The target is a Bet v I/Major latex protein domain-containing protein from Dinophyceae.

Target sequence: MAPNAGYVLESAVIPADLNAVWNLIKPMTFKFSKSISQAKREEGEEVGSLGQFTVAYADNTVQTLRITEISERLPTKRSIGMEFVSSDPAVTYSSRMDQIIISSVTHGNSPGVFIEYSSDFSSDVSNAVLEDNKYKKREFFDDLMAFCGSAEPSAKKQKA

Starting minibinder: QIAEREKLLNGRATLPELRRALREAEADQRAAARDPSGVTEREALEIQEMIIALRRMIRYKERQ

Structure prediction before any mutation:
Amino acid sequence: MAPNAGYVLESAVIPADLNAVWNLIKPMTFKFSKSISQAKREEGEEVGSLGQFTVAYADNTVQTLRITEISERLPTKRSIGMEFVSSDPAVTYSSRMDQIIISSVTHGNSPGVFIEYSSDFSSDVSNAVLEDNKYKKREFFDDLMAFCGSAEPSAKKQKA
Amino acid sequence: QIAEREKLLNGRATLPELRRALREAEADQRAAARDPSGVTEREALEIQEMIIALRRMIRYKERQ
Repeated sequence: MAPNAGYVLESAVIPADLNAVWNLIKPMTFKFSKSISQAKREEGEEVGSLGQFTVAYADNTVQTLRITEISERLPTKRSIGMEFVSSDPAVTYSSRMDQIIISSVTHGNSPGVFIEYSSDFSSDVSNAVLEDNKYKKREFFDDLMAFCGSAEPSAKKQKA
Repeated sequence: QIAEREKLLNGRATLPELRRALREAEADQRAAARDPSGVTEREALEIQEMIIALRRMIRYKERQ
């Protein structure tokens, strides 16, 4: 198989309700993430609208992204698309397009959400950036799963 | 150098190997800061990208 230069896709099943997961992602604050110290919209922009936001990572990297697509019209699927604008420190790649898609998992004993997180880079991207991006997404999923699992307060409240 | 990068980037490196690679990349970064004429702007950015990636990989393995 030929390698997919410039494309990263990670996926996971989150043991939570679709709307619960979407309510964590749609605001673009990512409070569940241990790697993100702050994420915020530009002043005057509302949650759920297109536009720019910044992400400050715990390692002091700051990136500006632009939300280019939000879809909520299906009962079992949500998506958000983003375009890379800038980074401090600077990056070696020319462009990156991101997408998060979540879908209900309809079969099984517990509610589940299938999440896909992808980035499509320009061909000038380095392998180090691709690997960093892959593990960044895995951390994102691990932190989301941990938050939903430890925050499953309905299960903990039922037992308390 | 290419072979070492391939080993690190294909996920086969152990934590000690990743930590050693990080120390070497950080030393390269310090050397570039002391003698900027010895590296291009792109090479300096690539060193920084490698450091970020190595720190990410180390953090991920430590959390498992």

All structures and outcomes here come from comparing computed models, not from measurements.

Our first trial is Y60R, in the binder's third helix. The tyrosine lies against the target's Y135, R138 and E139 and hydrogen bonds to D142. The substitution yields a far looser predicted binder than the start, with no reliable placement on the target. Arginine probably cannot replace the ring's broad packing surface. The start remains our template, meaning the best design so far.

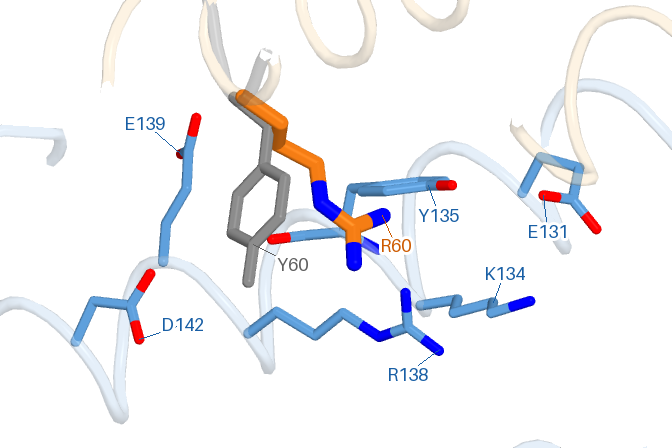
Y60R is overlaid on the template's pose near target Y135, R138, E139 and D142, with the old side chain gray, the new one orange and target residues blue. In every panel, a dashed line is a polar contact in that particular model; the discussion ignores those that don't recur across predictions.

Next is E46Q, in the same helix, where the glutamate just grazes target T92. Predicted affinity improves, and E46Q joins the template. The glutamine also only grazes T92, but binder R42 moves its hydrogen bond from the backbone of target D124 to that of T92. Removing a nearby negative charge may free the arginine to settle differently.

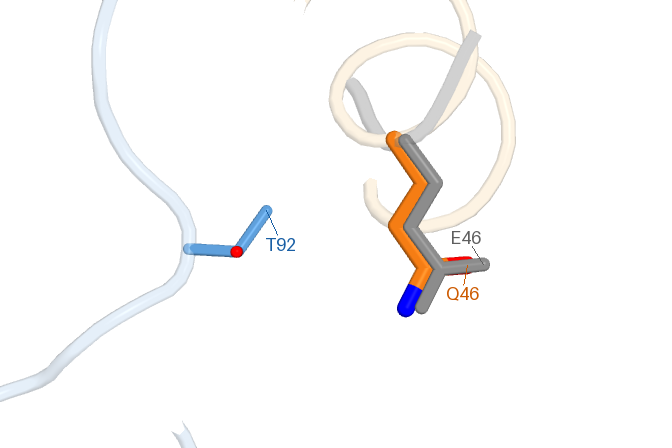
E46Q is shown beside target T92.

Now we pair E17Q with R63K. Binder E17, in the second helix, has no lasting target contact, while R63, ending the third, forms a salt bridge with target D143 near the like-charged K34. The modelled grip is about the same as before, so neither is kept. Neither new residue engages the target, but the backbones of binder E6 and L9 gain hydrogen bonds to target N127, perhaps offsetting the lost bridge.

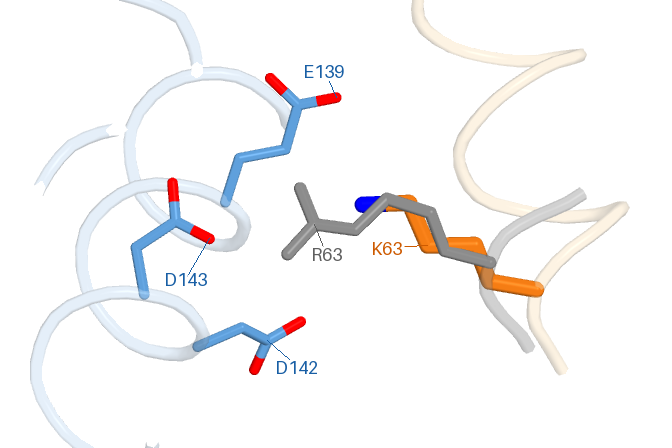
R63K is shown with target E139, D142 and D143.

R56Q changes a third-helix arginine that forms salt bridges with target D59, D132 and E139 and lies against Y135 and the like-charged K136. This variant falls far below the template in predicted binding. The model cannot place it with confidence, so we can only infer that glutamine fails to make up for the arginine's contacts.

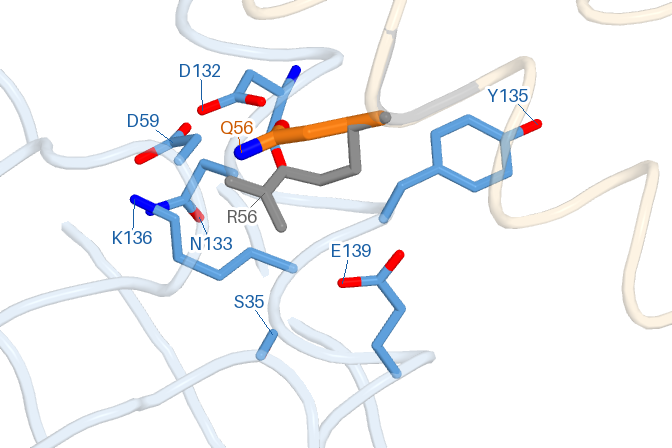
R56Q is overlaid on the template's pose near target D59, D132, Y135, K136 and E139.

The next trial combines A13Q, in a binder loop without steady target contact, and R63K, at the arginine that pairs with target D143. With both present, the hold is predicted to tighten, and both enter the template. Neither new side chain touches the target consistently, and binder L9 loses its packing against target E131. The contacts do not explain the gain, and neither substitution is tested alone.

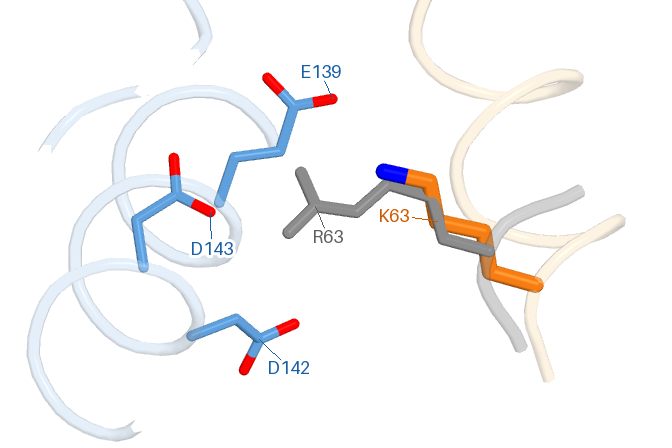
R63K appears beside target E139, D142 and D143.

R56S returns to the arginine that bridges target D59, D132 and E139. It yields a binder predicted to be roughly equivalent to the template, which keeps R56. The serine hydrogen bonds to target D132 and K136. Meanwhile, binder R59 and K63 take up target E139, and binder E6 hydrogen bonds to target S126. Such compensation may explain why serine is tolerated where glutamine is not, although the two are tested on different templates.

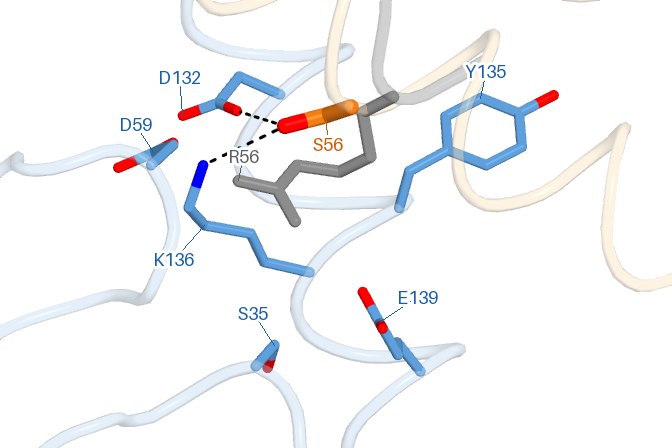
R56S is shown with target D59, D132, Y135, K136 and E139.

One residue along, M57Y replaces a methionine resting against target E131 and Y135. The predicted grip is far looser than before, so methionine stays. The tyrosine keeps the contact with Y135 but loses E131, suggesting that a rigid ring follows this surface less well than methionine does.

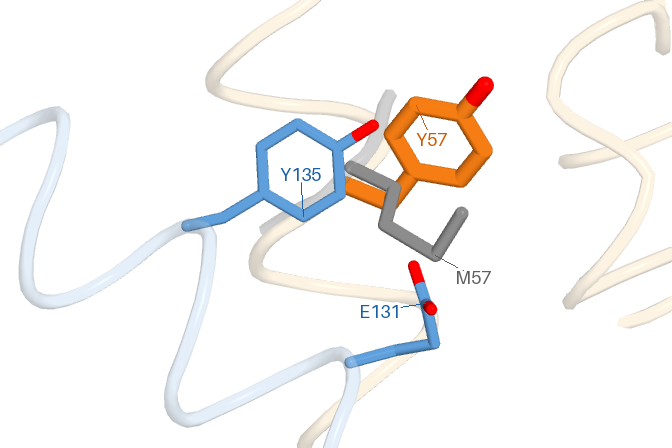
M57Y is shown with target E131 and Y135.

M50Q changes another third-helix methionine, this one lying against target A128. The variant outperforms the template in predicted binding and takes its place. Glutamine touches the same alanine, so the contacts offer no clear reason. A polar amide may simply suit the surroundings better.

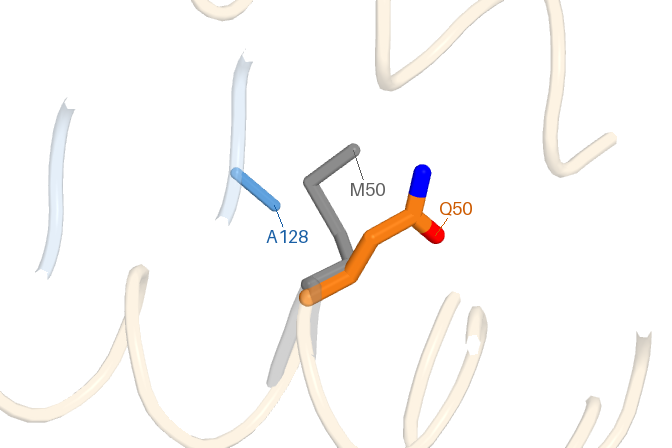
M50Q is shown beside target A128.

Now come Q48I and A53L together, both in the third helix. Q48 rests on the target's loop residue P89, and A53 sits against its helix at A128 and D132. With this pair, the hold is expected to loosen greatly, and neither is kept. No dependable binding arrangement emerges. Crowding at either site is plausible, but this trial cannot separate them.

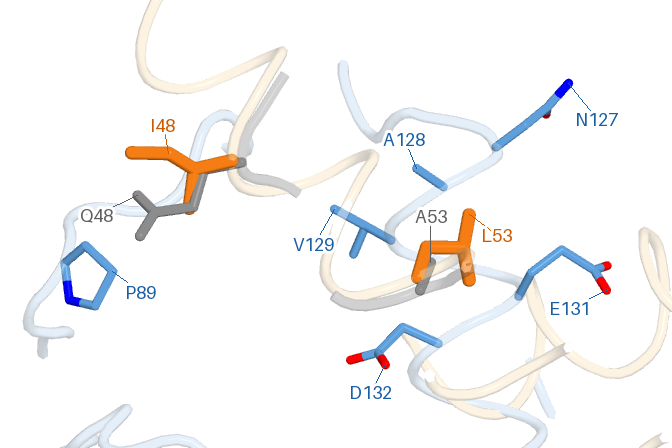
Q48I and A53L are overlaid on the template's pose near target P89, A128 and D132.

Q48A shortens that same glutamine beside target P89. It yields a binder modelled as about equal to the template, so Q48 remains. Alanine makes no steady contact with the target, which suggests that touching P89 contributes little.

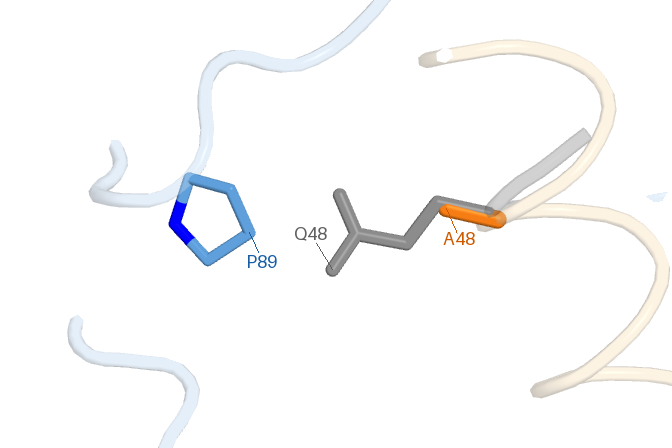
Q48A is shown beside target P89.

Next, Q48F comes with M57L, changing the glutamine on target P89 and the methionine on target E131 and Y135. Predicted affinity is severely compromised, and the template stands. The model finds no convincing placement. Either the bulky ring or the branched leucine could fit poorly, and we cannot tell which from this pair.

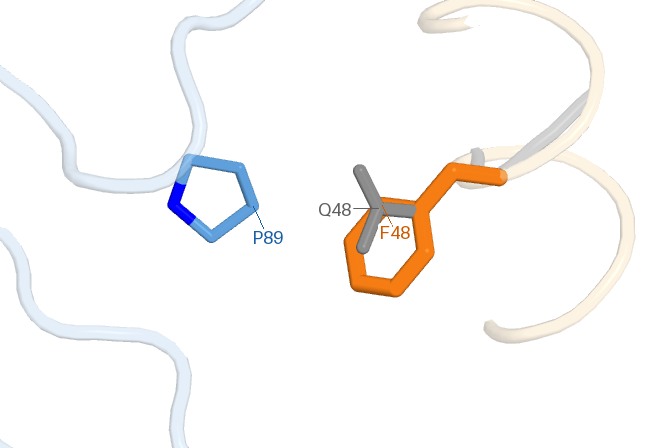
Q48F is overlaid on the template's pose beside target P89.

Y60V revisits the tyrosine that spans target Y135, R138, E139 and D142. The computed grip is much looser than before, so we keep Y60. Valine still touches Y135 and E139, but loses R138 and D142, including the hydrogen bond. Taken with Y60R, this suggests that the site favors a long aromatic side chain with a polar tip.

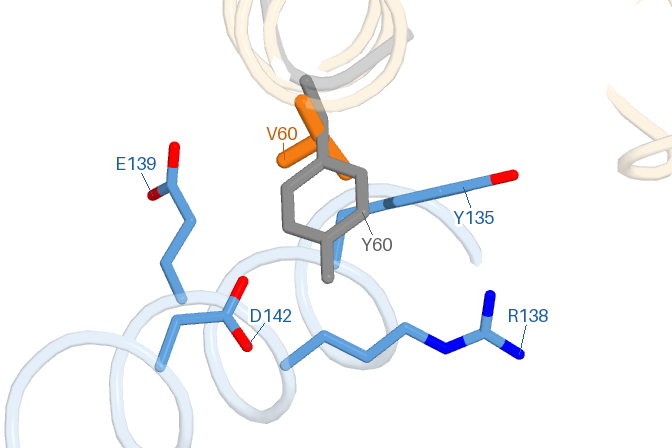
Y60V is shown with target Y135, R138, E139 and D142.

L45I alters a leucine early in the third helix, lying against the target loop at A90 and T92. This variant roughly matches the template in predicted binding and is not carried forward. Isoleucine keeps both contacts and adds target V91, while binder R42 trades its hydrogen bond to T92 for packing. The small gains and the loss may cancel.

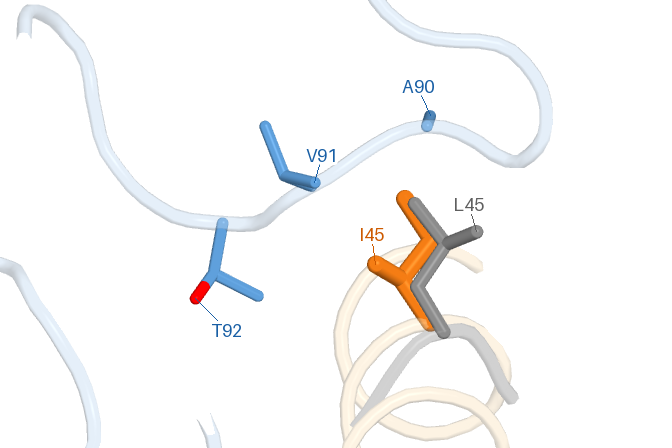
L45I is shown with target A90, V91 and T92.

I52R and A53L change neighbors in the third helix. I52 only brushes target D59, T61 and D132, while A53 sits against A128 and D132. With both present, the hold is predicted to loosen sharply, and the template is unchanged. The arginine skims target T61 and P89, the leucine keeps alanine's partners, and binder L9 loses target A128. The larger leucine might wedge the helices apart, though this pair alone cannot establish that.

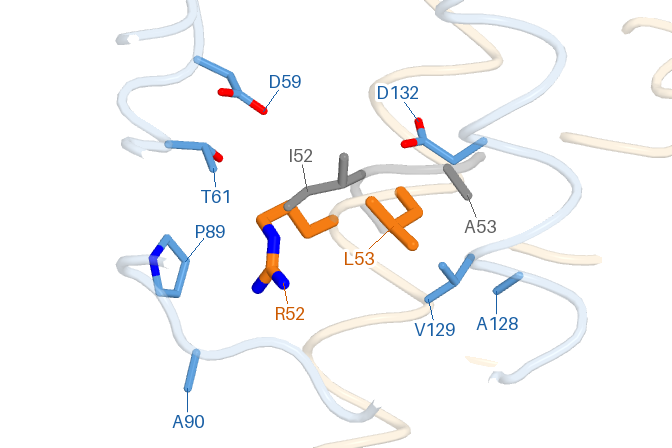
I52R and A53L are shown with target D59, T61, P89, A128 and D132.

Now Q48F is tried alone, at the glutamine touching target P89. It yields a far looser predicted binder with no trustworthy placement, and is dropped. Since alanine is tolerated here, excess bulk is the likely problem. Q48F could therefore account for the earlier loss alongside M57L, leaving that leucine's own effect unknown.

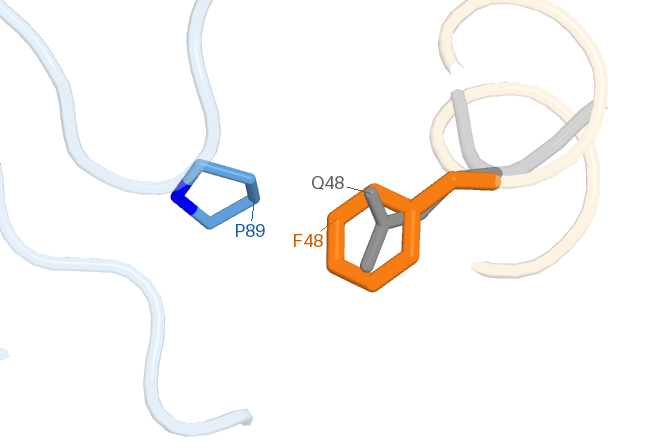
Q48F is laid onto the template's pose next to target P89.

M57N puts a short, polar side chain where methionine meets target E131 and Y135. Modelled affinity drops steeply, and M57 stays. The complex is too uncertain to read contacts from. Together with M57Y, the result suggests a preference for a long, flexible, nonpolar side chain.

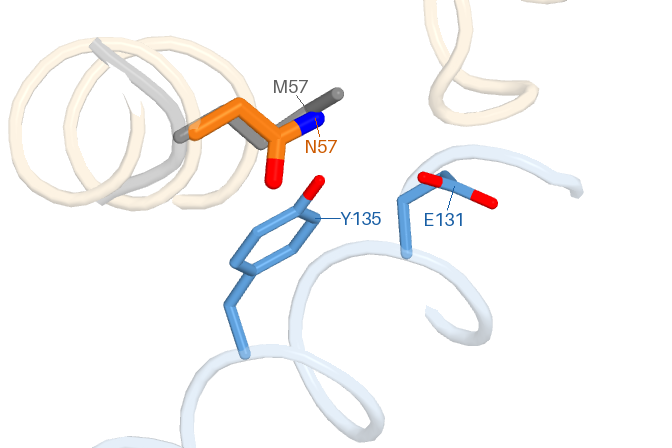
M57N is overlaid on the template's pose near target E131 and Y135.

I52R alone replaces the isoleucine that brushes target D59, T61 and D132. The predicted grip is tighter than before, and this becomes the template. Arginine only skims those residues and P89, but binder E6, L9 and N10, in the first helix, gain packing against target S126, E131 and N127, respectively. A positive charge near two aspartates may help even without a salt bridge. This result also points to A53L as the damaging partner when the two are combined.

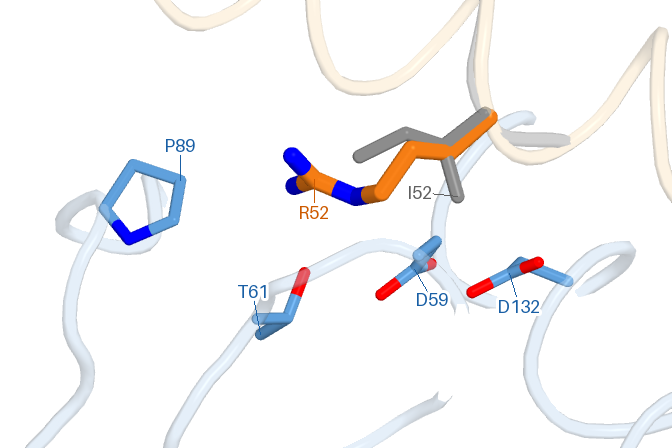
I52R is shown with target D59, T61, P89 and D132.

The best design overall thus carries A13Q, E46Q, M50Q, I52R and R63K. It is predicted to bind far better than the start, with a confidently modelled interface.

Final sequence: QIAEREKLLNGRQTLPELRRALREAEADQRAAARDPSGVTEREALQIQEQIRALRRMIRYKEKQ

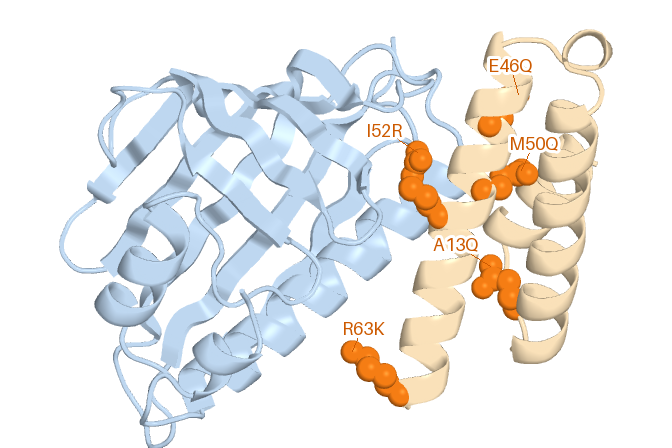
The whole final complex is shown with the target pale blue, the binder pale orange and the side chains that differ from the start as orange spheres.

So what does this target want? The predictions favor a binder helix laid along the target's acid-rich helix from N127 to D142. Binder Y60 supplies an aromatic ring and a hydrogen bond, and M57 supplies flexible, nonpolar packing, both against target Y135. Position 53 appears to need a small residue. Binder R56 pairs with target D59, D132 and E139, although serine can stand in, apparently with help from neighbors.

At the target's loops, binder position 45 accepts leucine or isoleucine, while R42 and E49 hydrogen bond to target T92. The binder's first helix adds contacts around target N127. Those contacts, like R42 and E49, are never directly tested.

Around this core, the predictions favor glutamine at binder positions 46 and 50, arginine at 52, and Q13 with K63 as a pair. They disfavor phenylalanine at 48, leucine at 53, glutamine at 56, tyrosine or asparagine at 57, and arginine or valine at 60. In short, the models reward preserving the close fit at the center while adjusting charge and polarity around it.